The starting design was an 87-residue minibinder of three helices, modelled against a DNA-binding transcriptional regulator of the FrmR family.

The target's sequence was: MSETQIPLTPARQKSLTRLKRVEGQVRGIGRMLEEDRYCIDVLTQLSAVKSALAAVEGEILRDHAGHCVAHAIESGDTDAQRAKMDELIGLLAKHYRL

The binder began as: MSEKKFERFQKKFKKDAEKAIEEGDKEALIDAMLEFLKDIILELKKEKEEAEEEGGSEEEIEKLKEQIKFFLDHLRDVIVYRIQNFQ

The predicted pose of the binder on its target:
Amino acid sequence: MSETQIPLTPARQKSLTRLKRVEGQVRGIGRMLEEDRYCIDVLTQLSAVKSALAAVEGEILRDHAGHCVAHAIESGDTDAQRAKMDELIGLLAKHYRL
Amino acid sequence: MSEKKFERFQKKFKKDAEKAIEEGDKEALIDAMLEFLKDIILELKKEKEEAEEEGGSEEEIEKLKEQIKFFLDHLRDVIVYRIQNFQ
């Protein structure tokens, strides 16, 4: 259960909508397997799902990185600013390795 | 290559950011963030050009394109934030 107060609810809604579409795609692939569809067609759809998930991950990371930037700039506490800068660096490093 | 270059960019960013924080210079802090993102993007673009010249796989090139897009989108967000808050 989420107890968040999200300042940018449209970004979360966008990610949720995209994730729901991926869920439908996964169910579709399941049906293709039940129908004994040609393996290349199944693999093509699976590749599309992997790409769609990567896009969702990117949107979530981008949204969180934006909150880190805003918090670091708006904080009056230098230790909190340093902590948010370290958090931002970690987020960007993880995505850079992808 | 990329982890060493990222560490170099990271060290530069941390140095500039620490100075900005100590001086209470929020605009300098944003500028340090912008430079960090620009360094990453430039390096990723160089990697993409090299992969294209060396006949890199379509998967490798597409992955680099997605990485560049992510950092460009984030750079745009920081620029918008700067305009909205520091004119």

Its first helix lay along the target from Thr78 to Arg97, its second touched the target's Val69, Ile73, Leu92 and Tyr96, and its third ran past the target's Arg62 toward Glu74. No experiment stood behind this work: every structure and every effect on binding was a computed prediction. A script chose the substitutions, making each variant from the best design so far, which I will call the template.

The first variant had valine in place of Lys26, tyrosine in place of Phe70 and asparagine in place of Asp73. On the target, Lys26 had hydrogen-bonded to the backbone of Ile73, Phe70 had rested against Gly58, Leu61, Arg62, Leu92 and His95, and Asp73 had formed a salt bridge with Arg62. Predicted affinity was lower. No reliable binding arrangement emerged, and the blame could not be divided among the substitutions.

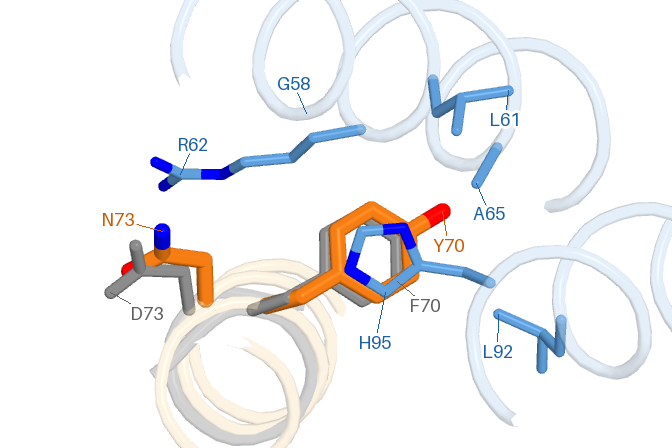
Tyrosine for Phe70 and asparagine for Asp73, laid onto the earlier pose near the target's Gly58, Arg62 and His95, with old side chains gray, new ones orange and target residues blue. Dashes in these pictures mark polar contacts in a single prediction; the text counts only contacts that most of the models share.

Next came arginine in place of Lys14, aspartate in place of Glu43 and glutamate in place of Asp73. Lys14 and Asp73 had paired with the target's Asp86 and Arg62 respectively, while Glu43 had no regular partner. Predicted affinity hardly moved. Both salt bridges survived, probably because every charge was conserved, and Asp43 merely grazed the target's Tyr96.

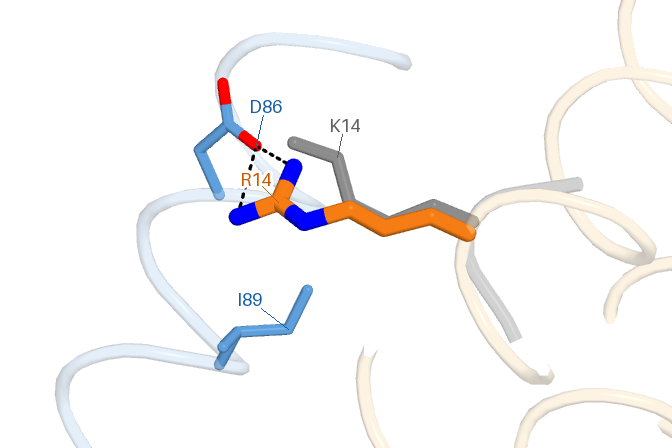
Arginine in place of Lys14, beside the target's Asp86 and Ile89.

Leucine was then tried in place of Phe13, whose ring lay against the target's Met85 and Ile89. This was predicted to weaken binding, and the complex could no longer be modelled with certainty. Leucine is also hydrophobic, so the patch may have needed the ring's greater size or flat face.

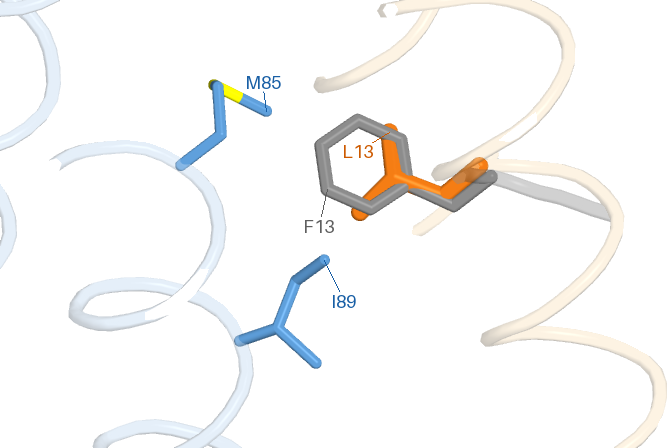
Leucine in place of Phe13, with the target's Met85 and Ile89.

Another variant put arginine in place of Asn85, which had made no lasting contact from the end of the third helix. Predicted affinity rose. Arg85 lay against the target's Glu74 and formed a salt bridge with it. Some packing shifted elsewhere, but the likely gain was a long, positive side chain reaching an acid that asparagine had not engaged. This became the template.

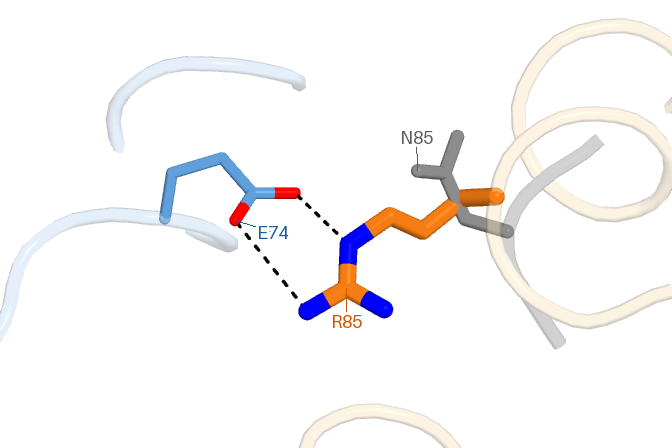
Arginine in place of Asn85, next to the target's Glu74.

Then came aspartate in place of Glu3, alanine in place of Asp77 and methionine in place of Arg85. The old residues had formed salt bridges with the target's Arg97, Arg62 and Glu74, in that order. The variant scored far below the template and yielded no trustworthy pose. Removing the charges at 77 and 85 was a plausible cause, though neither removal was tested alone.

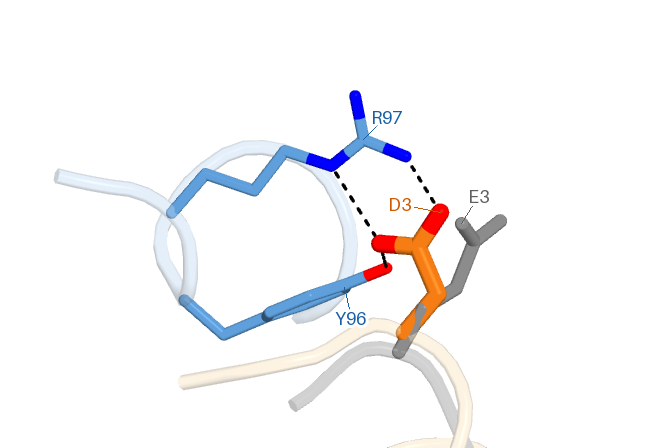
Aspartate in place of Glu3, near the target's Tyr96 and Arg97.

The following variant had leucine in place of Lys63, isoleucine in place of Glu66 and leucine in place of His74. Lys63 had touched the target's Leu98 and hydrogen-bonded to its backbone, Glu66 had no steady partner, and His74 had met the target's Ala65 and Leu92. Together they were predicted to stabilize the complex. On the target, Leu63 still touched Leu98, Leu74 kept Ala65, and Ile66 covered Ser51, Ala54 and Ala55; the binder's Glu59 also found the target's Lys50. Hydrophobic side chains probably suited this surface of small residues, though no single substitution could claim the credit. All three were carried forward.

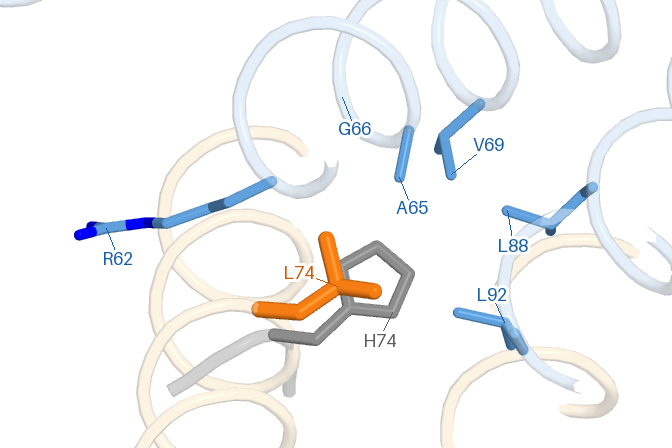
Leucine in place of His74, among the target's Arg62, Ala65, Val69 and Leu92.

Phenylalanine went in place of Lys26, which had both lain against the target's Ile73 and hydrogen-bonded to its backbone. Predicted affinity fell sharply. The ring still touched Ile73 but could offer no hydrogen bond, and the salt bridge from Arg85 to the target's Glu74 disappeared. A bulky nonpolar group may have unsettled this end of the interface.

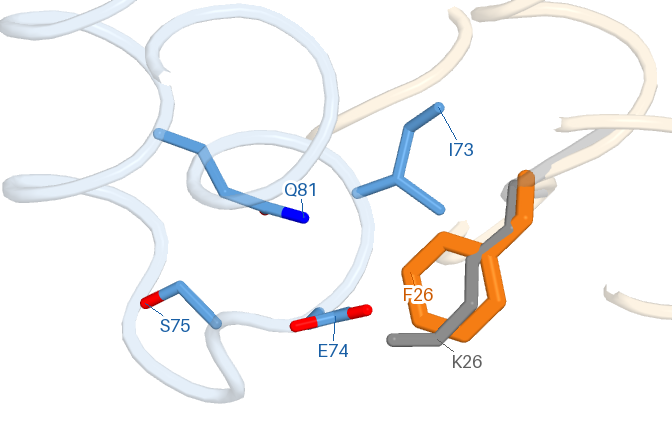
Phenylalanine in place of Lys26, by the target's Ile73, Glu74 and Gln81.

Asparagine was also tried in place of Lys26, against the same Ile73 of the target. The variant scored level with the template. Asn26 kept the packing and the backbone hydrogen bond, and added a bond to the target's Gln81. The position therefore seemed to suit a polar side chain without requiring a positive charge.

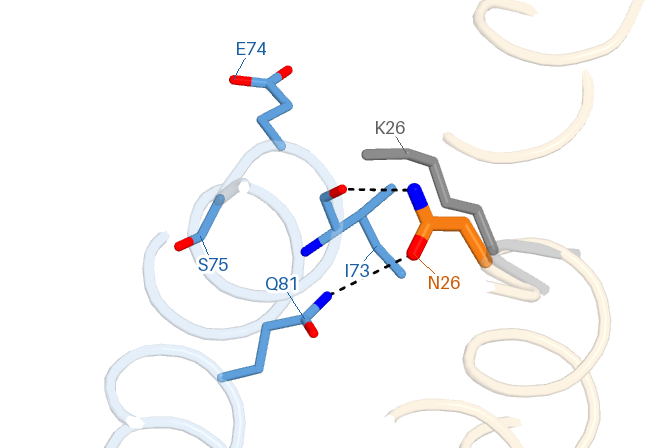
Asparagine in place of Lys26, by the target's Ile73, Ser75 and Gln81.

Tyrosine in place of Phe70 returned, now alone, at the site lined by the target's Gly58, Leu61, Arg62, Leu92 and His95. Predicted affinity was essentially unchanged. Tyr70 kept only Gly58, while the binder's Gln67 and Phe71 picked up the target's His95. The phenylalanine's broad contacts were apparently worth less than their extent suggested.

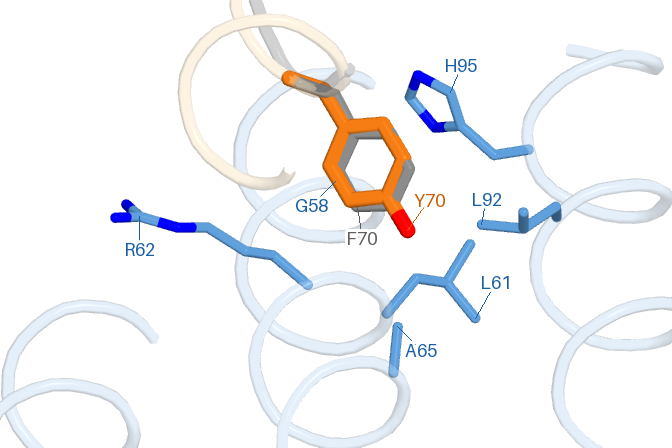
Tyrosine in place of Phe70, with the target's Gly58, Leu61, Arg62 and His95.

Alanine was put in place of Phe6, which had rested on the target's Leu92, Ala93 and Tyr96. The predicted effect on binding was negligible. The target's terminal Leu98 now met the binder's Ala6, Met1, Gln10 and Ile40, so the tail may have compensated by filling the vacated space.

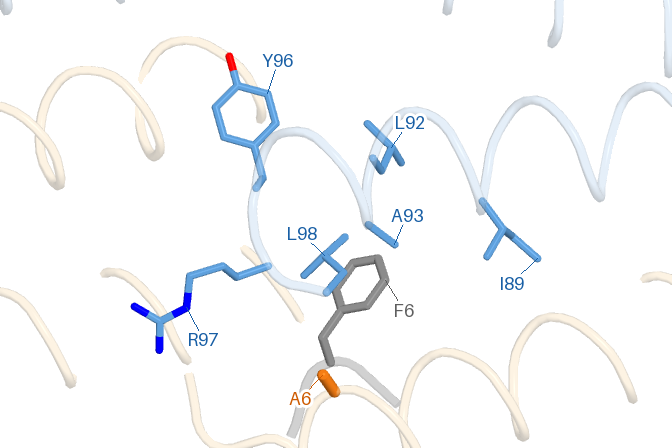
Alanine in place of Phe6, near the target's Leu92, Tyr96 and Leu98.

Alanine also went in place of Glu3, the salt-bridge partner of the target's Arg97. Predicted affinity held steady. Ala3 only brushed the target's Tyr96, which suggested that the lost ion pair, out near the chain ends, had contributed little.

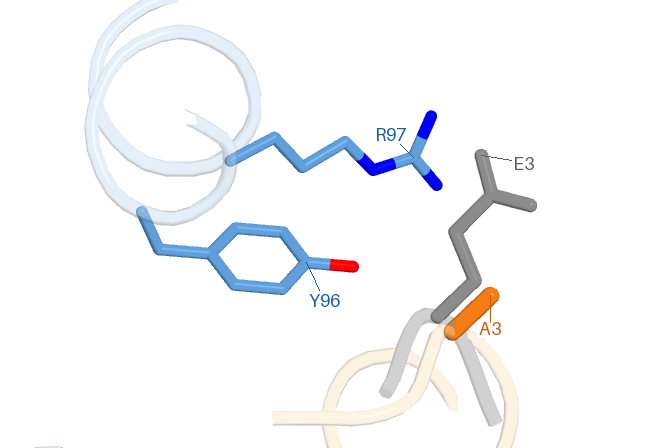
Alanine in place of Glu3, with the target's Tyr96 and Arg97.

Threonine was next, in place of Phe70 and its contacts with the target's Gly58, Leu61, Arg62, Leu92 and His95. This was predicted to strengthen binding. Thr70 touched only Gly58, and the binder's Glu3 let go of the target's Arg97, so the contacts did not explain the gain. Perhaps a small side chain let the helices sit together more comfortably. Thr70 joined the template.

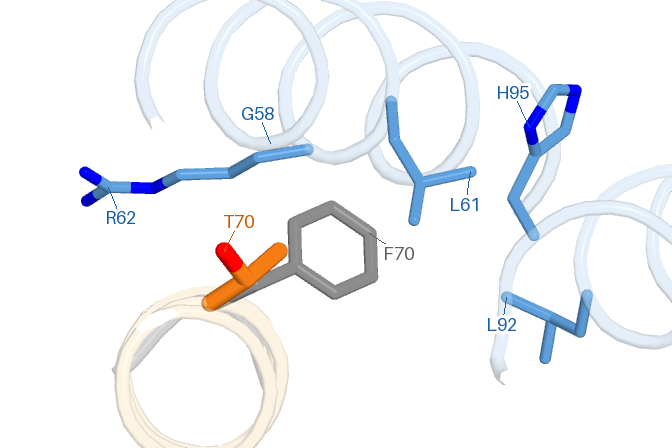
Threonine in place of Phe70, facing the target's Gly58, Arg62 and His95.

One variant combined alanine in place of Lys14, glutamine in place of Leu63 and leucine in place of Arg85. Lys14 and Arg85 had paired with the target's Asp86 and Glu74, whereas Leu63 by now only skimmed the surface around the target's Ala54. Predicted affinity was lower. Ala14 had no steady partner, and Gln63 and Leu85 made only glancing contacts. The lost salt bridges were the likeliest cost, despite some new contacts elsewhere.

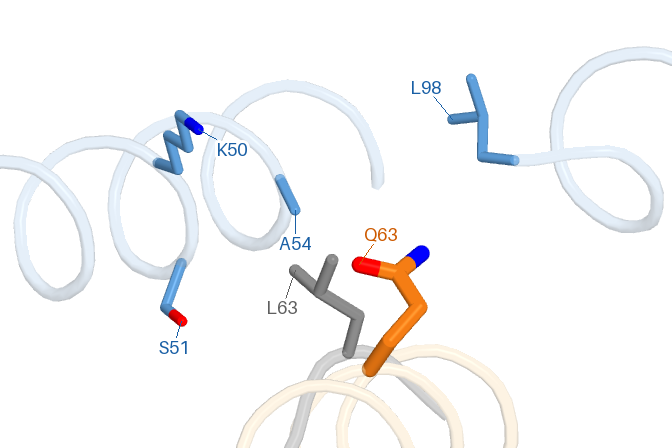
Glutamine in place of Leu63, near the target's Lys50, Ser51, Ala54 and Leu98.

Leucine was then placed at two sites, in place of Ile21, which had nestled against the target's Thr78, Gln81 and Arg82, and in place of Thr70, which had touched the target's Gly58. The pair was predicted to destabilize the complex greatly. Leu21 retained only Gln81, Leu70 extended to the target's Arg62 and His95, and Lys26 lost its backbone hydrogen bond. A poorer fit at 21, renewed bulk at 70, or both could have been responsible.

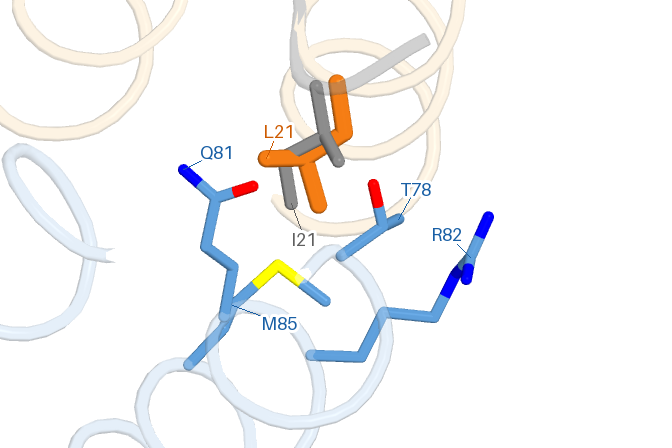
Leucine in place of Ile21, with the target's Thr78, Gln81 and Arg82.

Tyrosine went in place of Phe36, a neighbor of the target's Leu92. The variant scored about the same as the template. Tyr36 kept that contact while others nearby were traded, so there appeared to be room for the hydroxyl but no reward for it.

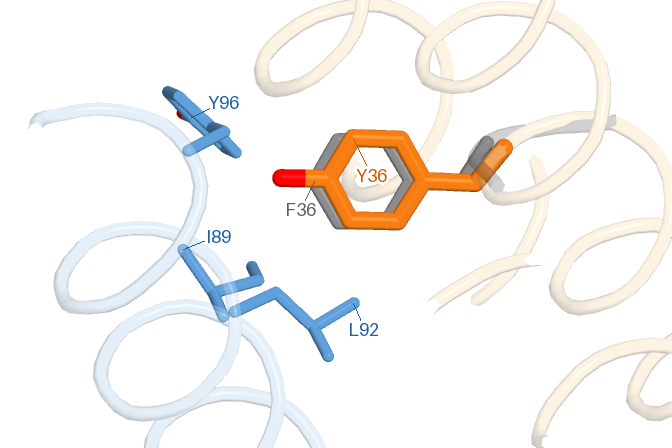
Tyrosine in place of Phe36, by the target's Ile89, Leu92 and Tyr96.

Valine in place of Leu63 came together with leucine in place of Tyr81. Leu63 had been only loosely engaged, while Tyr81 had lain on the target's Ala70 and Ile73 and hydrogen-bonded to its Glu74. Predicted affinity stayed where it was. Val63 remained marginal, and Leu81 settled on the target's Val69 and Ala70, suggesting that nonpolar packing could serve there without the hydrogen bond.

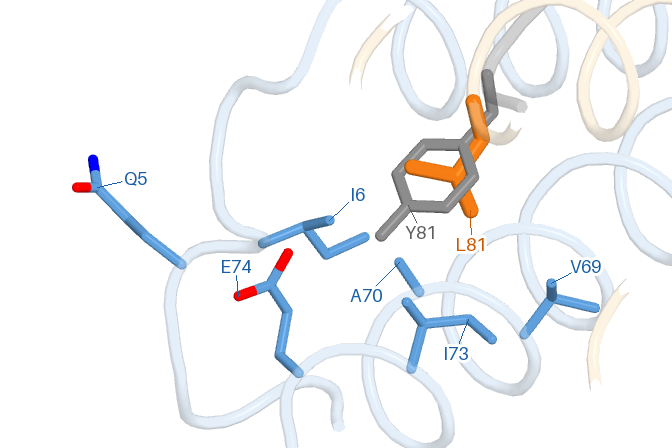
Leucine in place of Tyr81, near the target's Val69, Ala70, Ile73 and Glu74.

Another pairing put alanine in place of Leu29 and valine in place of Leu74, which had touched the target's Ile73 and Ala65 respectively. Little change in binding was predicted. Ala29 was left with faint contacts, but the binder's Met33 took up Ile73, perhaps compensating, and Val74 met the target's Arg62 and Ala65. Lys26 lost its backbone hydrogen bond here too, so that bond was apparently not indispensable.

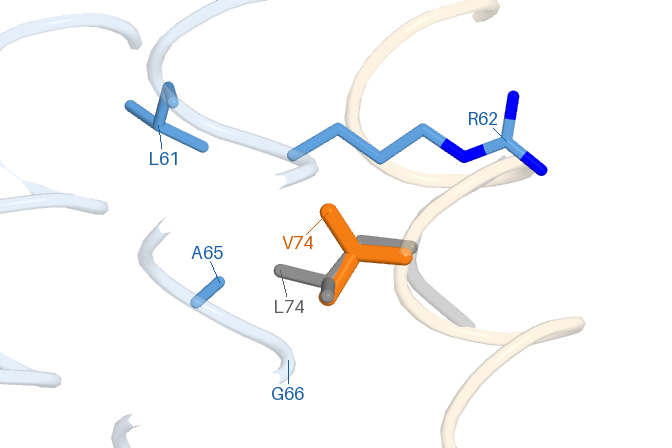
Valine in place of Leu74, with the target's Leu61, Arg62 and Ala65.

Then came histidine in place of Glu18, leucine in place of Asp77 and phenylalanine in place of Gln84. The acids had formed salt bridges with the target's Arg82 and Arg62, and Gln84 had no regular contact. Predicted affinity dropped steeply. His18 stayed against Arg82 and hydrogen-bonded to the target's Asp86, Leu77 scarcely reached the surface, and Phe84 found no partner. The bridge from Arg85 to the target's Glu74 also broke, so the combined loss of charge pairing was the probable cause.

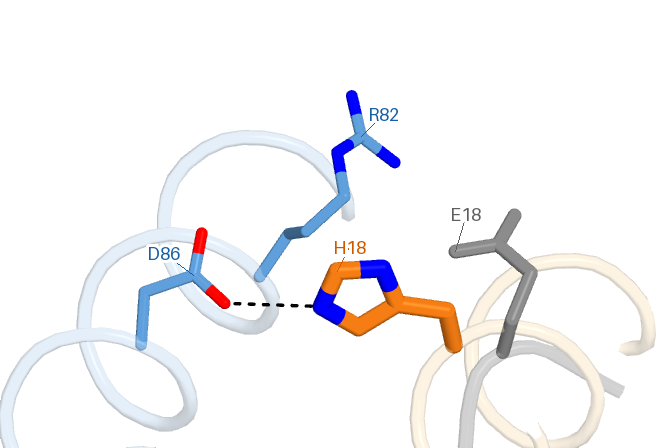
Histidine in place of Glu18, beside the target's Arg82 and Asp86.

Threonine in place of Phe71 was tried with phenylalanine in place of Tyr81. Phe71 had leaned on the target's Leu92 and Tyr96, and Tyr81 on its Ala70 and Ile73, with a hydrogen bond to Glu74. Predicted affinity was higher. Thr71 hydrogen-bonded to the target's Tyr96, which the binder's Ile40 now also touched, and Phe81 kept Ala70 and Ile73. A smaller, polar residue may have accommodated Tyr96 better, though the substitutions were not separated. Both were kept.

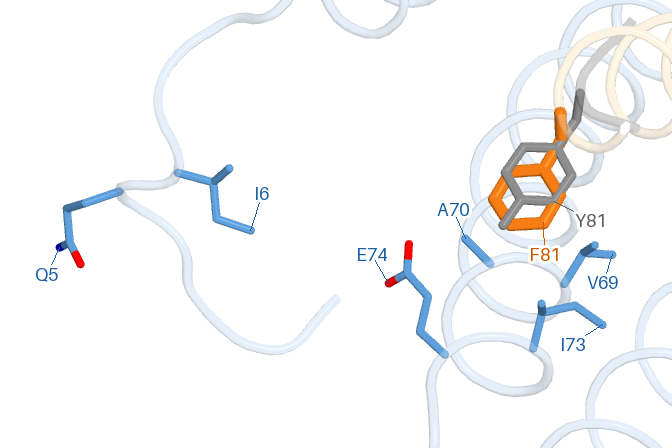
Phenylalanine in place of Tyr81, with the target's Val69, Ala70, Ile73 and Glu74.

That variant was the best overall, with a confidently modelled interface and a predicted affinity far above that of the start. All its substitutions lay in the third helix: Leu63, Ile66, Thr70, Thr71, Leu74, Phe81 and Arg85.

Its sequence was: MSEKKFERFQKKFKKDAEKAIEEGDKEALIDAMLEFLKDIILELKKEKEEAEEEGGSEEEIELLKIQIKTTLDLLRDVIVFRIQRFQ

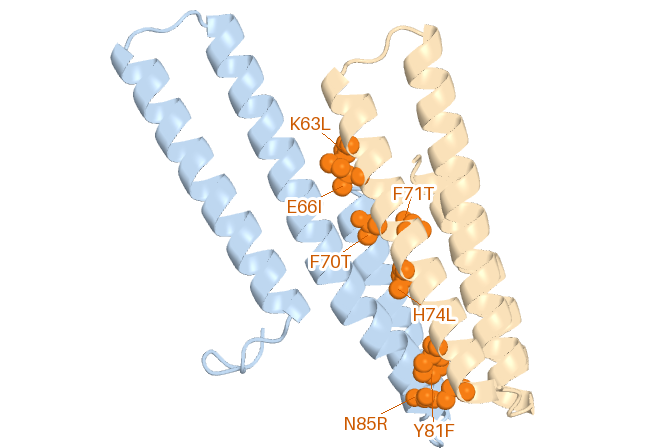
The whole final complex, with the target pale blue, the binder pale orange and side chains that differ from the start as orange spheres.

So what did this target want? The predictions favored hydrophobic cover along its helices: phenylalanine at binder position 13 against the target's Met85 and Ile89, an aromatic ring at 36 against Leu92, and nonpolar side chains at 66, 74 and 81 over the target's Ala54, Ala65 and Ala70. Isoleucine at 21 looked worth keeping. They also favored threonine over phenylalanine at binder position 70 and, less certainly, at 71, where in the final model the hydroxyls bonded to the target's His95 and Tyr96.

Around that packing, the predictions favored matched charges: bases at binder positions 14 and 85 for the target's Asp86 and Glu74, and acids at 18, 73 and 77 for its Arg82 and Arg62. Only Arg85 had its benefit shown in isolation. Binder position 26 did best with a polar hydrogen-bond donor near the target's Ile73, while the side chains at 3 and 6 could each be trimmed. The changes to avoid, by these predictions, were phenylalanine at 26, leucine at 13, leucines at 21 and 70 together, and stripping away several of those charge pairs at once.